Engineer: The target is a carrier domain-containing protein from Phytohabitans rumicis.

Target sequence: MQMADDLRHAGWPAREDIIAILAEVGQRPPELVSERIDSLELARLVYEMEYRYDVHLDLTDERLVQMSTVGGAADVVRAARAAADG

Starting nanobody, numbered sequentially along the chain: QVQLQESGGGLVQAGGSLRLSCAASGSSISDAYLDWDRQAPGKQRELVATISSGGTPYYADSVKGRFTISRDNAKNTVYLQMNSLKPEDTAVYYCNALRRDRGGILVAYWGQGTQVTVSS

A model of the two together, with the target as the first chain:
């Protein structure tokens, strides 16, 4: 494995980064964060993701479905940043 | 500012139907992402249904095929048609809107909720 071939995506959100944000918003331990994201959590999450990763997230049908889960939120931000950088 | 007011809740027998309405005032919600959430006693709040600004709906697995979300932008209103109701649908139902303001900040608005009680 070559360290020189590391991706420039080291700062992209991992699942744990999303969970940490949601845990803070809900004032609960990370292990109690549910996979589903409600509307208030989603608004706060979108704000944090746009700020941290310098992206704009339009709430299209596909992105919203993806954003409503922890795993999907990370994927949506990654895809949006890749498109903006191009 | 947007204010949301739910109506249409009540007591209904299992297998019955109800239609919830959520009227918005203060500003148009035609560009908003809209959803219905619910919270039953002793349970976490859960997402029930969403509808995008383009009109595409999404549903929680527990309500697929039974519930229909719709919007009437001319009336500044979102609806939830609930058919084949079950006792486990008993909850307070909340209408929510997500919009970007002029500065691009995503802002969420919540209604006060309407009680739905499904008797067995």
């Amino acid at each position: 494995m070559q360290m020189a071939d590391d991706l420039r995506h080291a700062g992209w959100p991992a699942r744990e980064d999303i969970i940490a944000i949601l845990a803070e918003v809900g004032q609960r331990p990370p292990e109690l964060v549910s996979e589903r994201i409600d509307s208030l959590e989603l608004a706060r999450l979108v704000y944090e993701m746009e700020y941290r990763y310098d992206v704009h997230l339009d709430l299209t049908d596909e992105r919203l479905v993806q954003m409503s889960t922890v795993g999907g939120a990370a994927d949506v931000v990654r895809a949006a940043r890749a498109a903006a950088d191009g | 500012q947007v204010q949301l007011q739910e109506s249409g809740g009540g007591l209904v027998q299992a297998g019955g139907s109800l239609r919830l309405s959520c009227a918005a005032s203060g500003s148009s919600i035609s560009d908003a992402y809209l959803d219905w959430d619910r919270q039953a006693p002793g349970k976490q709040r859960e997402l029930v249904a969403t509808i995008s600004s383009g009109g595409t709906p999404y549903y929680a697995d527990s309500v697929k095929g039974r519930f229909t979300i719709s919007r009437d932008n001319a009336k500044n209103t979102v609806y939830l048609q609930m058919n084949s109701l079950k006792p486990e649908d008993t909850a307070v139902y909340y209408c929510n809107a997500l919009r970007r303001d002029r500065g691009g900040i995503l802002v969420a608005y919540w209604g006060q909720g309407t009680q739905v009680t499904v008797s067995s």

Analyst: All structures and binding changes here come from computational prediction, not measurement.

Engineer: The first variant has S53G and Y58W in the binder's CDR2, where neither original residue keeps steady contact with the target. Where does it land relative to the starting sequence?

Analyst: Above it in predicted binding, so it becomes the parent sequence. G53 makes no steady contact, but W58 rests against target R36, which also gains a hydrogen bond from binder T50. A broad indole suits arginine's flat, charged end, though the two substitutions aren't separated here.

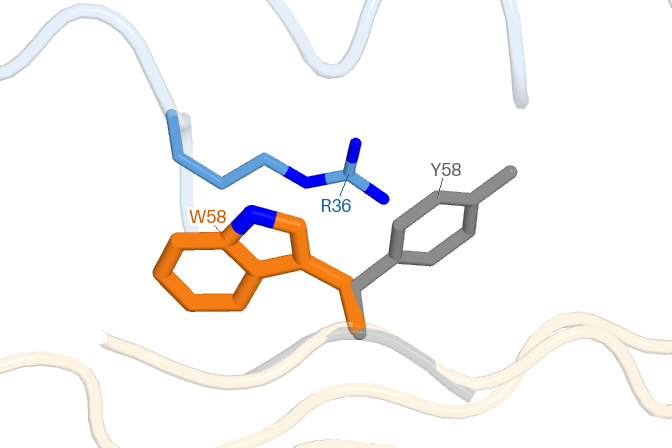
Y58W near target R36, with the old side chain gray, the new one orange and target residues blue. Only one of the repeated predictions is pictured each time, with dashes for its possible hydrogen bonds; the text counts only contacts that most of the models share.

Engineer: Binder D35, in CDR1, hydrogen-bonds to both the backbone and side chain of target S39. Does D35Y leave binding increased, decreased or unchanged?

Analyst: Sharply decreased, in the prediction, with no reliable pose. Tyrosine probably cannot fit where the short aspartate meets S39.

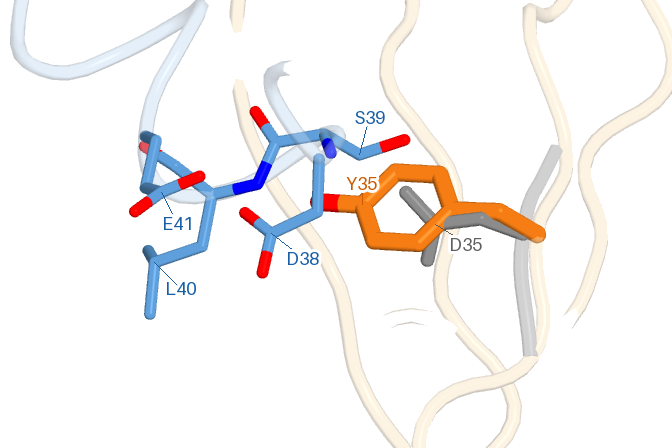
D35Y beside target D38, S39, L40 and E41.

Engineer: Is D35P, replacing that same partner of target S39, an improvement or a regression?

Analyst: Neither; it is predicted to perform on par, and the parent sequence stays. The binder shifts, with P35 against S39 and binder D37 taking over the hydrogen bonds. Binder R45 reaches target D38, while binder L47 and T50 lose their contacts with target R36. A compact residue seems tolerable when a neighbor can satisfy S39.

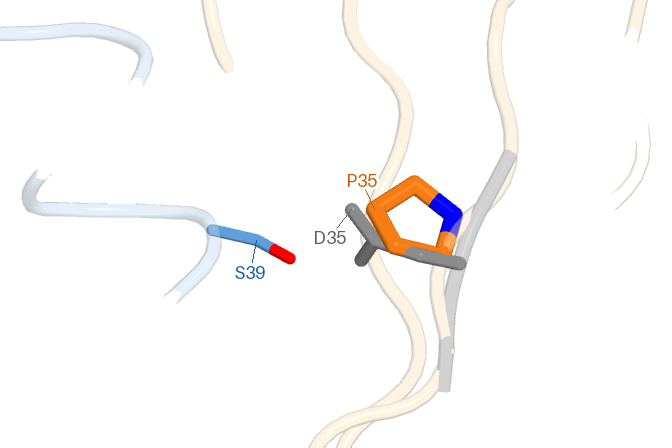
D35P beside target S39.

Engineer: Next come Y33A in CDR1, plus N96K and L98V in CDR3. On the target, Y33 touches S68, N96 grazes S39, and L98 lies against S39, L42 and A43. Where does this variant land?

Analyst: Far below the parent sequence in predicted binding, without a trustworthy pose. Removing the ring at 33 could leave a hollow, and lysine adds a charge that may be hard to accommodate, but the causes can't be separated.

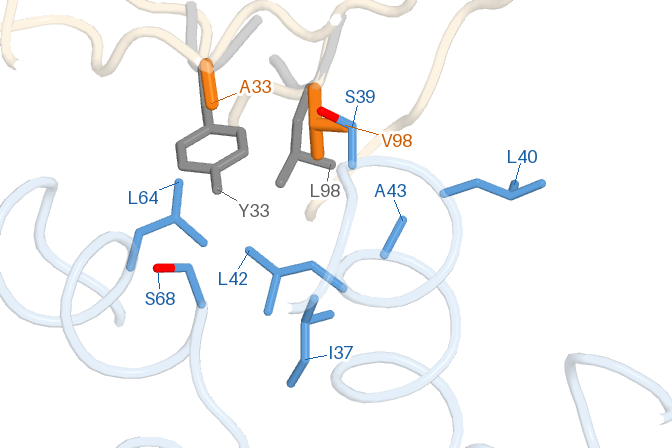
Y33A and L98V near target S39, L42, A43, L64 and S68.

Engineer: How would you classify L98R with R100K? Binder L98 covers target S39, L42 and A43, while CDR3's R100 only brushes target L59.

Analyst: Predicted binding is greatly decreased, and no convincing complex forms. Lysine preserves the charge at 100, so the likelier problem is a long, charged arginine at 98 against a mostly nonpolar surface.

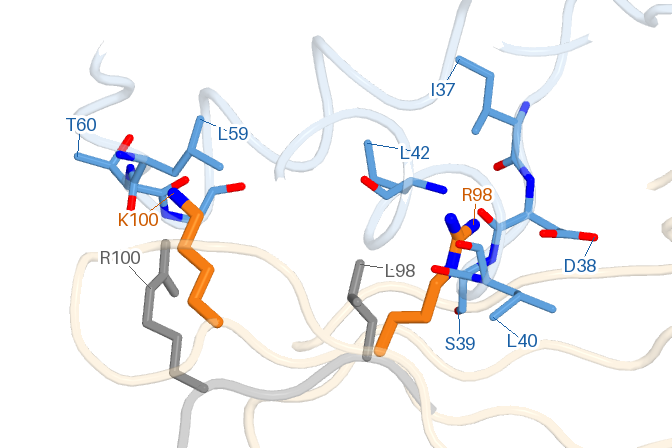
L98R and R100K near target S39, L42, L59 and D61.

Engineer: D35H puts histidine in place of the binder aspartate bonded to target S39. Improvement or regression?

Analyst: A large predicted regression, with no dependable pose. Histidine can hydrogen-bond and still fares like tyrosine, while proline is tolerated. That suggests limited room at 35.

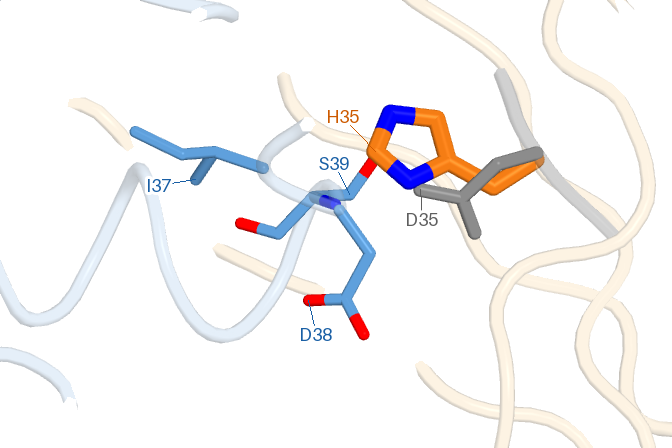
D35H beside target I37, D38 and S39.

Engineer: Where does L98Y with L106Y land? These CDR3 leucines both touch the target, L98 at S39, L42 and A43, and L106 at V46.

Analyst: Far below the parent sequence; the prediction finds no settled pose. Two larger rings may crowd the target's helix, though either could be responsible alone.

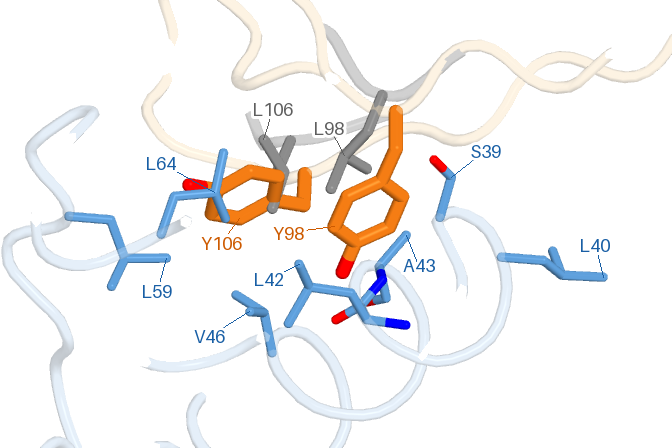
L98Y and L106Y near target S39, L42, A43 and V46.

Engineer: Now Y33F, with T56W and P57T in CDR2. Binder Y33 touches target S68, and the other two have no lasting contact. What happens to binding?

Analyst: It is predicted to increase, and all three substitutions carry forward. F33 nestles against target L42, L64 and V65, W56 also meets V65, and T57 stays free. Binder R45 gains a salt bridge to target D38, while binder T50 loses its bond to target R36. Dropping the hydroxyl and adding an indole plausibly cover this greasy patch better, but neither is tested alone.

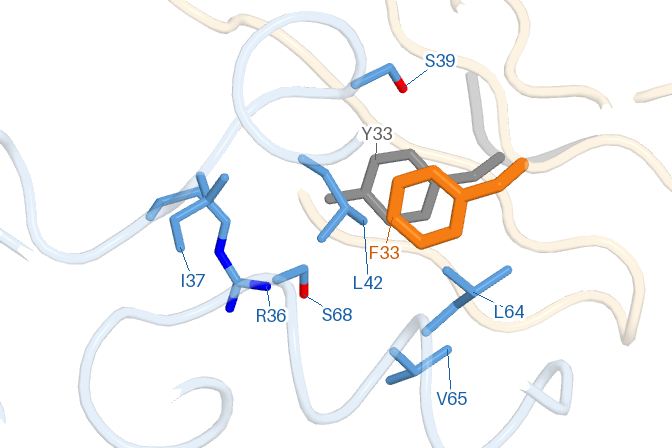
Y33F near target L42, L64, V65 and S68.

Engineer: With binder F33 on target L42, L64 and V65, is F33S an improvement or a regression?

Analyst: A severe regression in the model, leaving no credible pose. Small, polar serine presumably cannot replace the ring's coverage of those hydrophobic side chains.

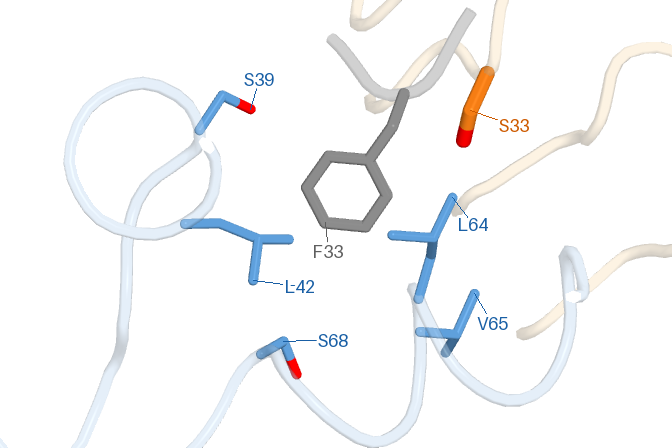
F33S near target L42, L64 and V65.

Engineer: Take N96R, V107I and A108K in CDR3. N96 and A108 lean on target L40, and V107 skims target A43. Where does that land?

Analyst: Far below the parent sequence in predicted binding, with no clear docking. Two long, positive side chains probably suit L40 poorly, though the isoleucine can't be ruled out.

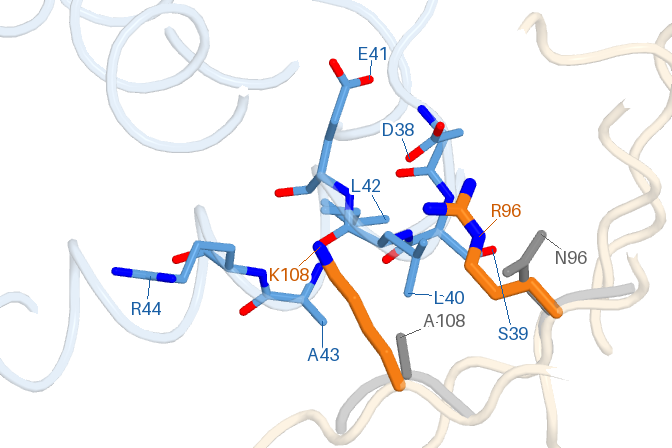
N96R and A108K near target L40, E41, A43 and R44.

Engineer: Classify L98A, R100N and D101T, all in CDR3. L98 contacts target S39, L42 and A43, R100 grazes target E50, L57 and L59, and D101 has no steady partner.

Analyst: Predicted binding is increased, making this the parent sequence. A98 touches only S39, N100 packs against L59 and hydrogen-bonds to its backbone, and T101 has no steady contact. Binder L106 now reaches target L42 and A43, and binder W56 meets target R36, although the salt bridge to target D38 goes. Smaller side chains may let the loop settle closer, but the gain belongs to the set.

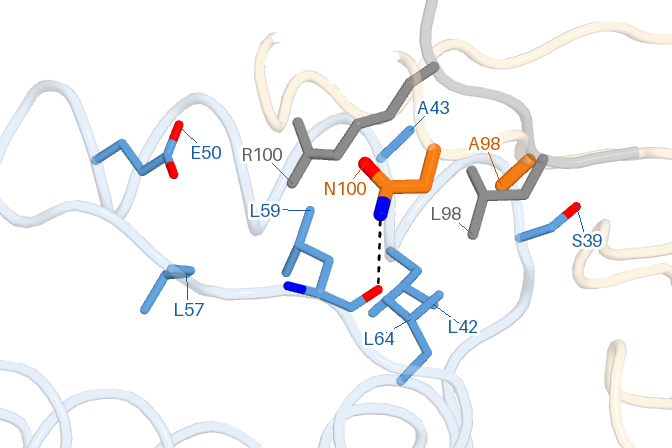
L98A and R100N near target S39, L42, A43 and L59.

Engineer: Binder F33 now spans target S39, L42, L64, V65 and S68. Is F33T an improvement or a regression?

Analyst: A major predicted regression, without a reliable pose. Threonine has a methyl group that serine lacks, but it still seems too small to bridge the patch.

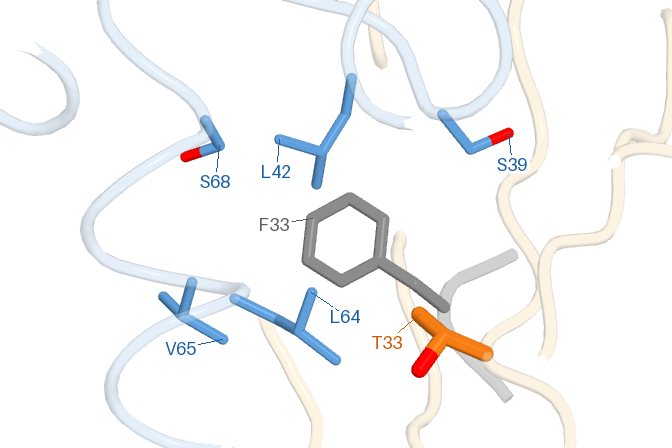
F33T near target S39, L42, L64, V65 and S68.

Engineer: Where does F33G with W58F land? Binder F33 covers that same patch, and W58 lies on target R36.

Analyst: Far below the parent sequence, with no firm pose predicted. Given serine and threonine at 33, losing the ring there could be enough, so this says little about W58F.

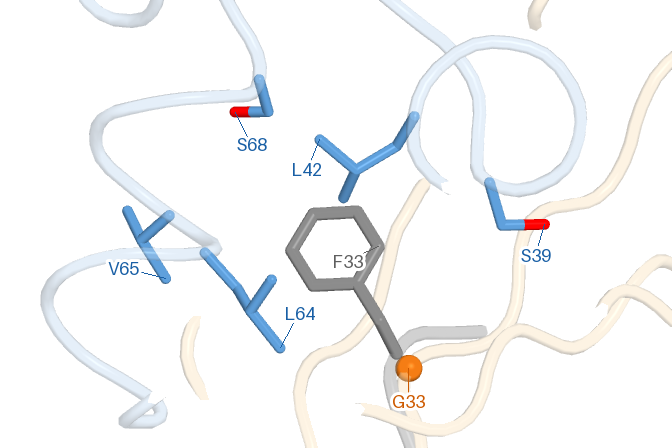
F33G near target S39, L42, L64, V65 and S68.

Engineer: What about D35Y, G53Y and A98L? Binder D35 bonds to target S39 and sits near the like-charged target D38. G53's backbone bonds to target D61, and A98 touches S39.

Analyst: Predicted binding is steeply decreased, and the pose becomes uncertain. Any relief of charge repulsion is apparently outweighed. D35Y already does this much harm alone, so the other two can't be judged.

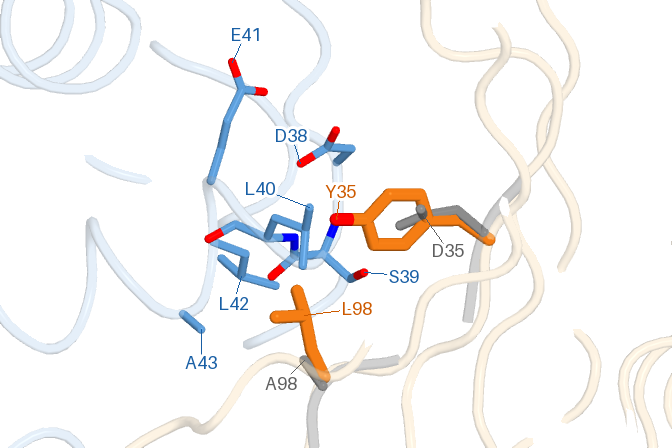
D35Y and A98L near target D38, S39, L42 and A43.

Engineer: Next is F33Y with A97T. F33 sits on the patch around target L42 and L64, and CDR3's A97 just brushes target S39. Improvement or regression?

Analyst: A large predicted regression, although a pose persists. Y33 keeps S39, L64 and V65 but loses L42 and S68, and T97 still only brushes S39. Binder W56 leaves target R36, while binder I105 and L106 pick up target Y51 and L59, respectively. The hydroxyl may suit the patch poorly, but earlier parent sequences carry tyrosine here, and A97T could contribute. The contacts don't explain so large a drop.

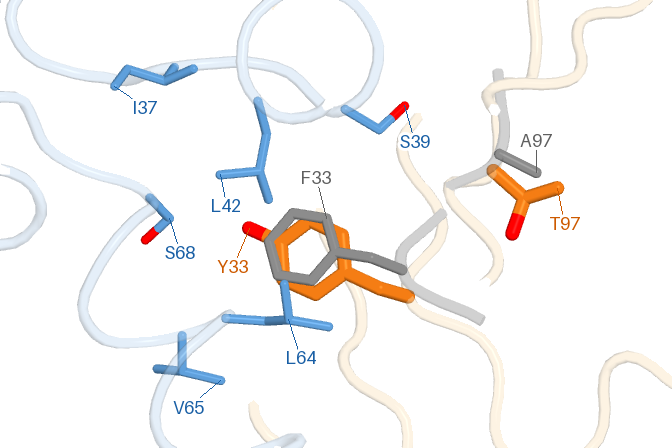
F33Y and A97T near target S39, L42, L64 and V65.

Engineer: Binder N100 rests on target L59 and hydrogen-bonds to its backbone. Where does N100F land?

Analyst: Above the parent sequence in predicted binding, and it takes over. The pose shifts, and F100 settles among target L42, A43, V46 and L64. Binder I105 gains A43 and V46, and binder T50 regains target R36. Binder F33 leaves target S68, and binder D35 and D37 ease away from target D38. Burying a ring among nonpolar residues probably outweighs the lost hydrogen bond.

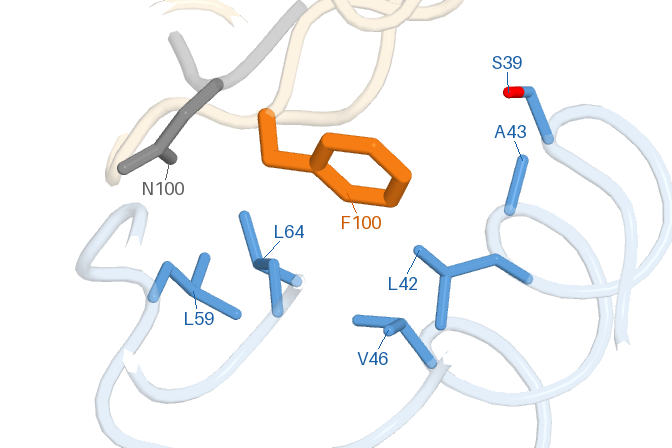
N100F near target L42, A43, V46, L59 and L64.

Engineer: Classify F33G with F100R. Both binder rings touch target L42 and L64, with F33 also on V65 and F100 on A43 and V46.

Analyst: Heavily decreased, by prediction, with no convincing pose. Both rings leave the hydrophobic surface at once. Arginine at 100 is tolerated in earlier parent sequences, so the glycine may be the larger problem.

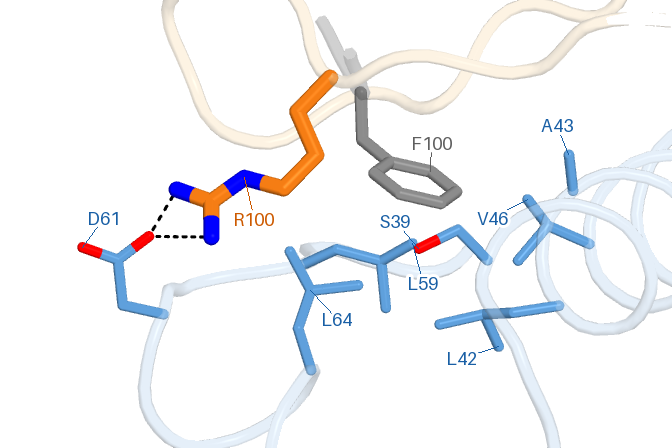
F100R near target L42, A43, V46 and L64.

Engineer: Binder G53 hydrogen-bonds to target D61 through its backbone. Is G53S an improvement or a regression?

Analyst: A predicted regression, so glycine stays. Serine keeps that bond and adds another to D61, and binder A98 and G103 gain contacts with target S39 and Y51, respectively. But binder F33 loses target L42, and binder I105 loses target V46 and Y47. The extra polar contact seems to come at the expense of hydrophobic packing.

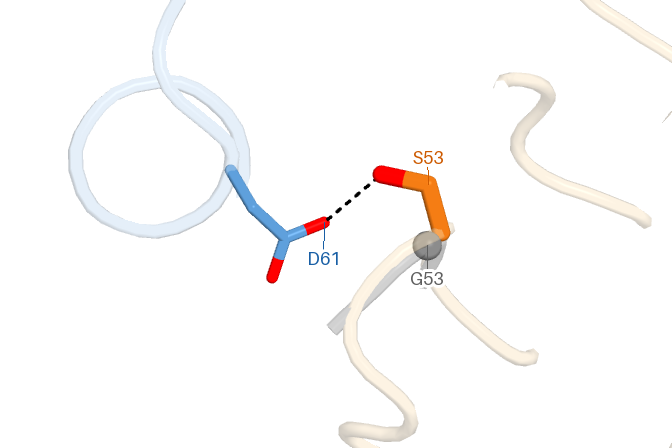
G53S beside target D61.

Engineer: Binder W58 lies against target R36. Where does W58F alone land?

Analyst: Below the parent sequence in predicted binding. F58 still touches R36 and binder W56 joins it, but binder T50 loses its hydrogen bond there. Binder I105 slips off target A43 and V46, and binder D35 and D37 draw closer to the like-charged target D38. The larger indole probably holds the binder in a better orientation.

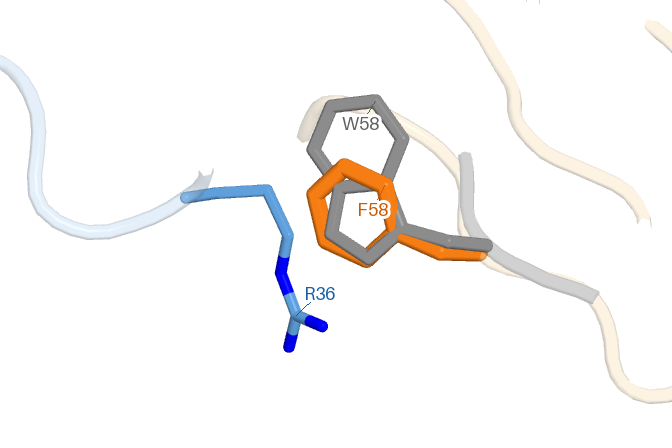
W58F beside target R36.

Engineer: Which design comes out best overall?

Analyst: The N100F variant, which carries Y33F, S53G, T56W, P57T, Y58W, L98A, R100F and D101T relative to the start. Its predicted binding is far better than the starting nanobody's, and its modelled interface is confident.

Final sequence: QVQLQESGGGLVQAGGSLRLSCAASGSSISDAFLDWDRQAPGKQRELVATISGGGWTWYADSVKGRFTISRDNAKNTVYLQMNSLKPEDTAVYYCNAARFTRGGILVAYWGQGTQVTVSS

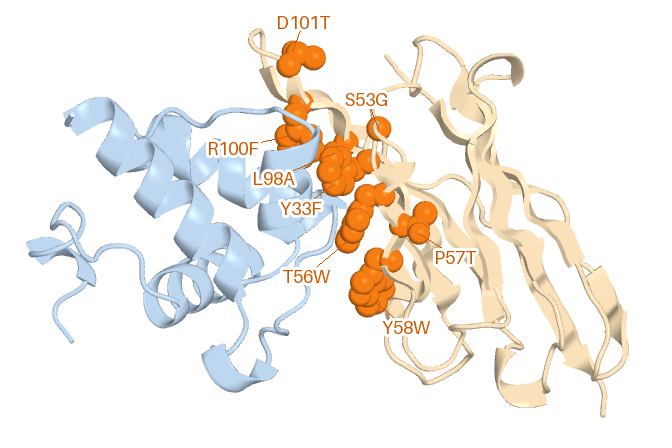
The whole final complex, with the target pale blue, the binder pale orange and side chains that differ from the start as orange spheres.

Engineer: What does this target want from a binder?

Analyst: The predictions favor hydrophobic coverage of its helices. Phenylalanines at binder 33 and 100 share target L42 and L64, flanked by binder W56 on target V65 and S68, and binder I105 on target A43, V46 and Y47. Binder N96, Y109 and W110 surround target L40.

Around that core, they favor a compact residue at binder 35, with aspartate bonding to target S39. Tryptophan at 58 suits target R36, supported by binder L47 and T50. Binder S52 and the backbones of G53 and G54 engage target D61, with glycine preferred over serine at 53.

They disfavor small residues at binder 33 and bulky aromatic ones at 35. Variants with long, positive side chains at 96, 98 or 108, or tyrosines at 98 and 106, also fare badly, though that evidence comes only from combined substitutions.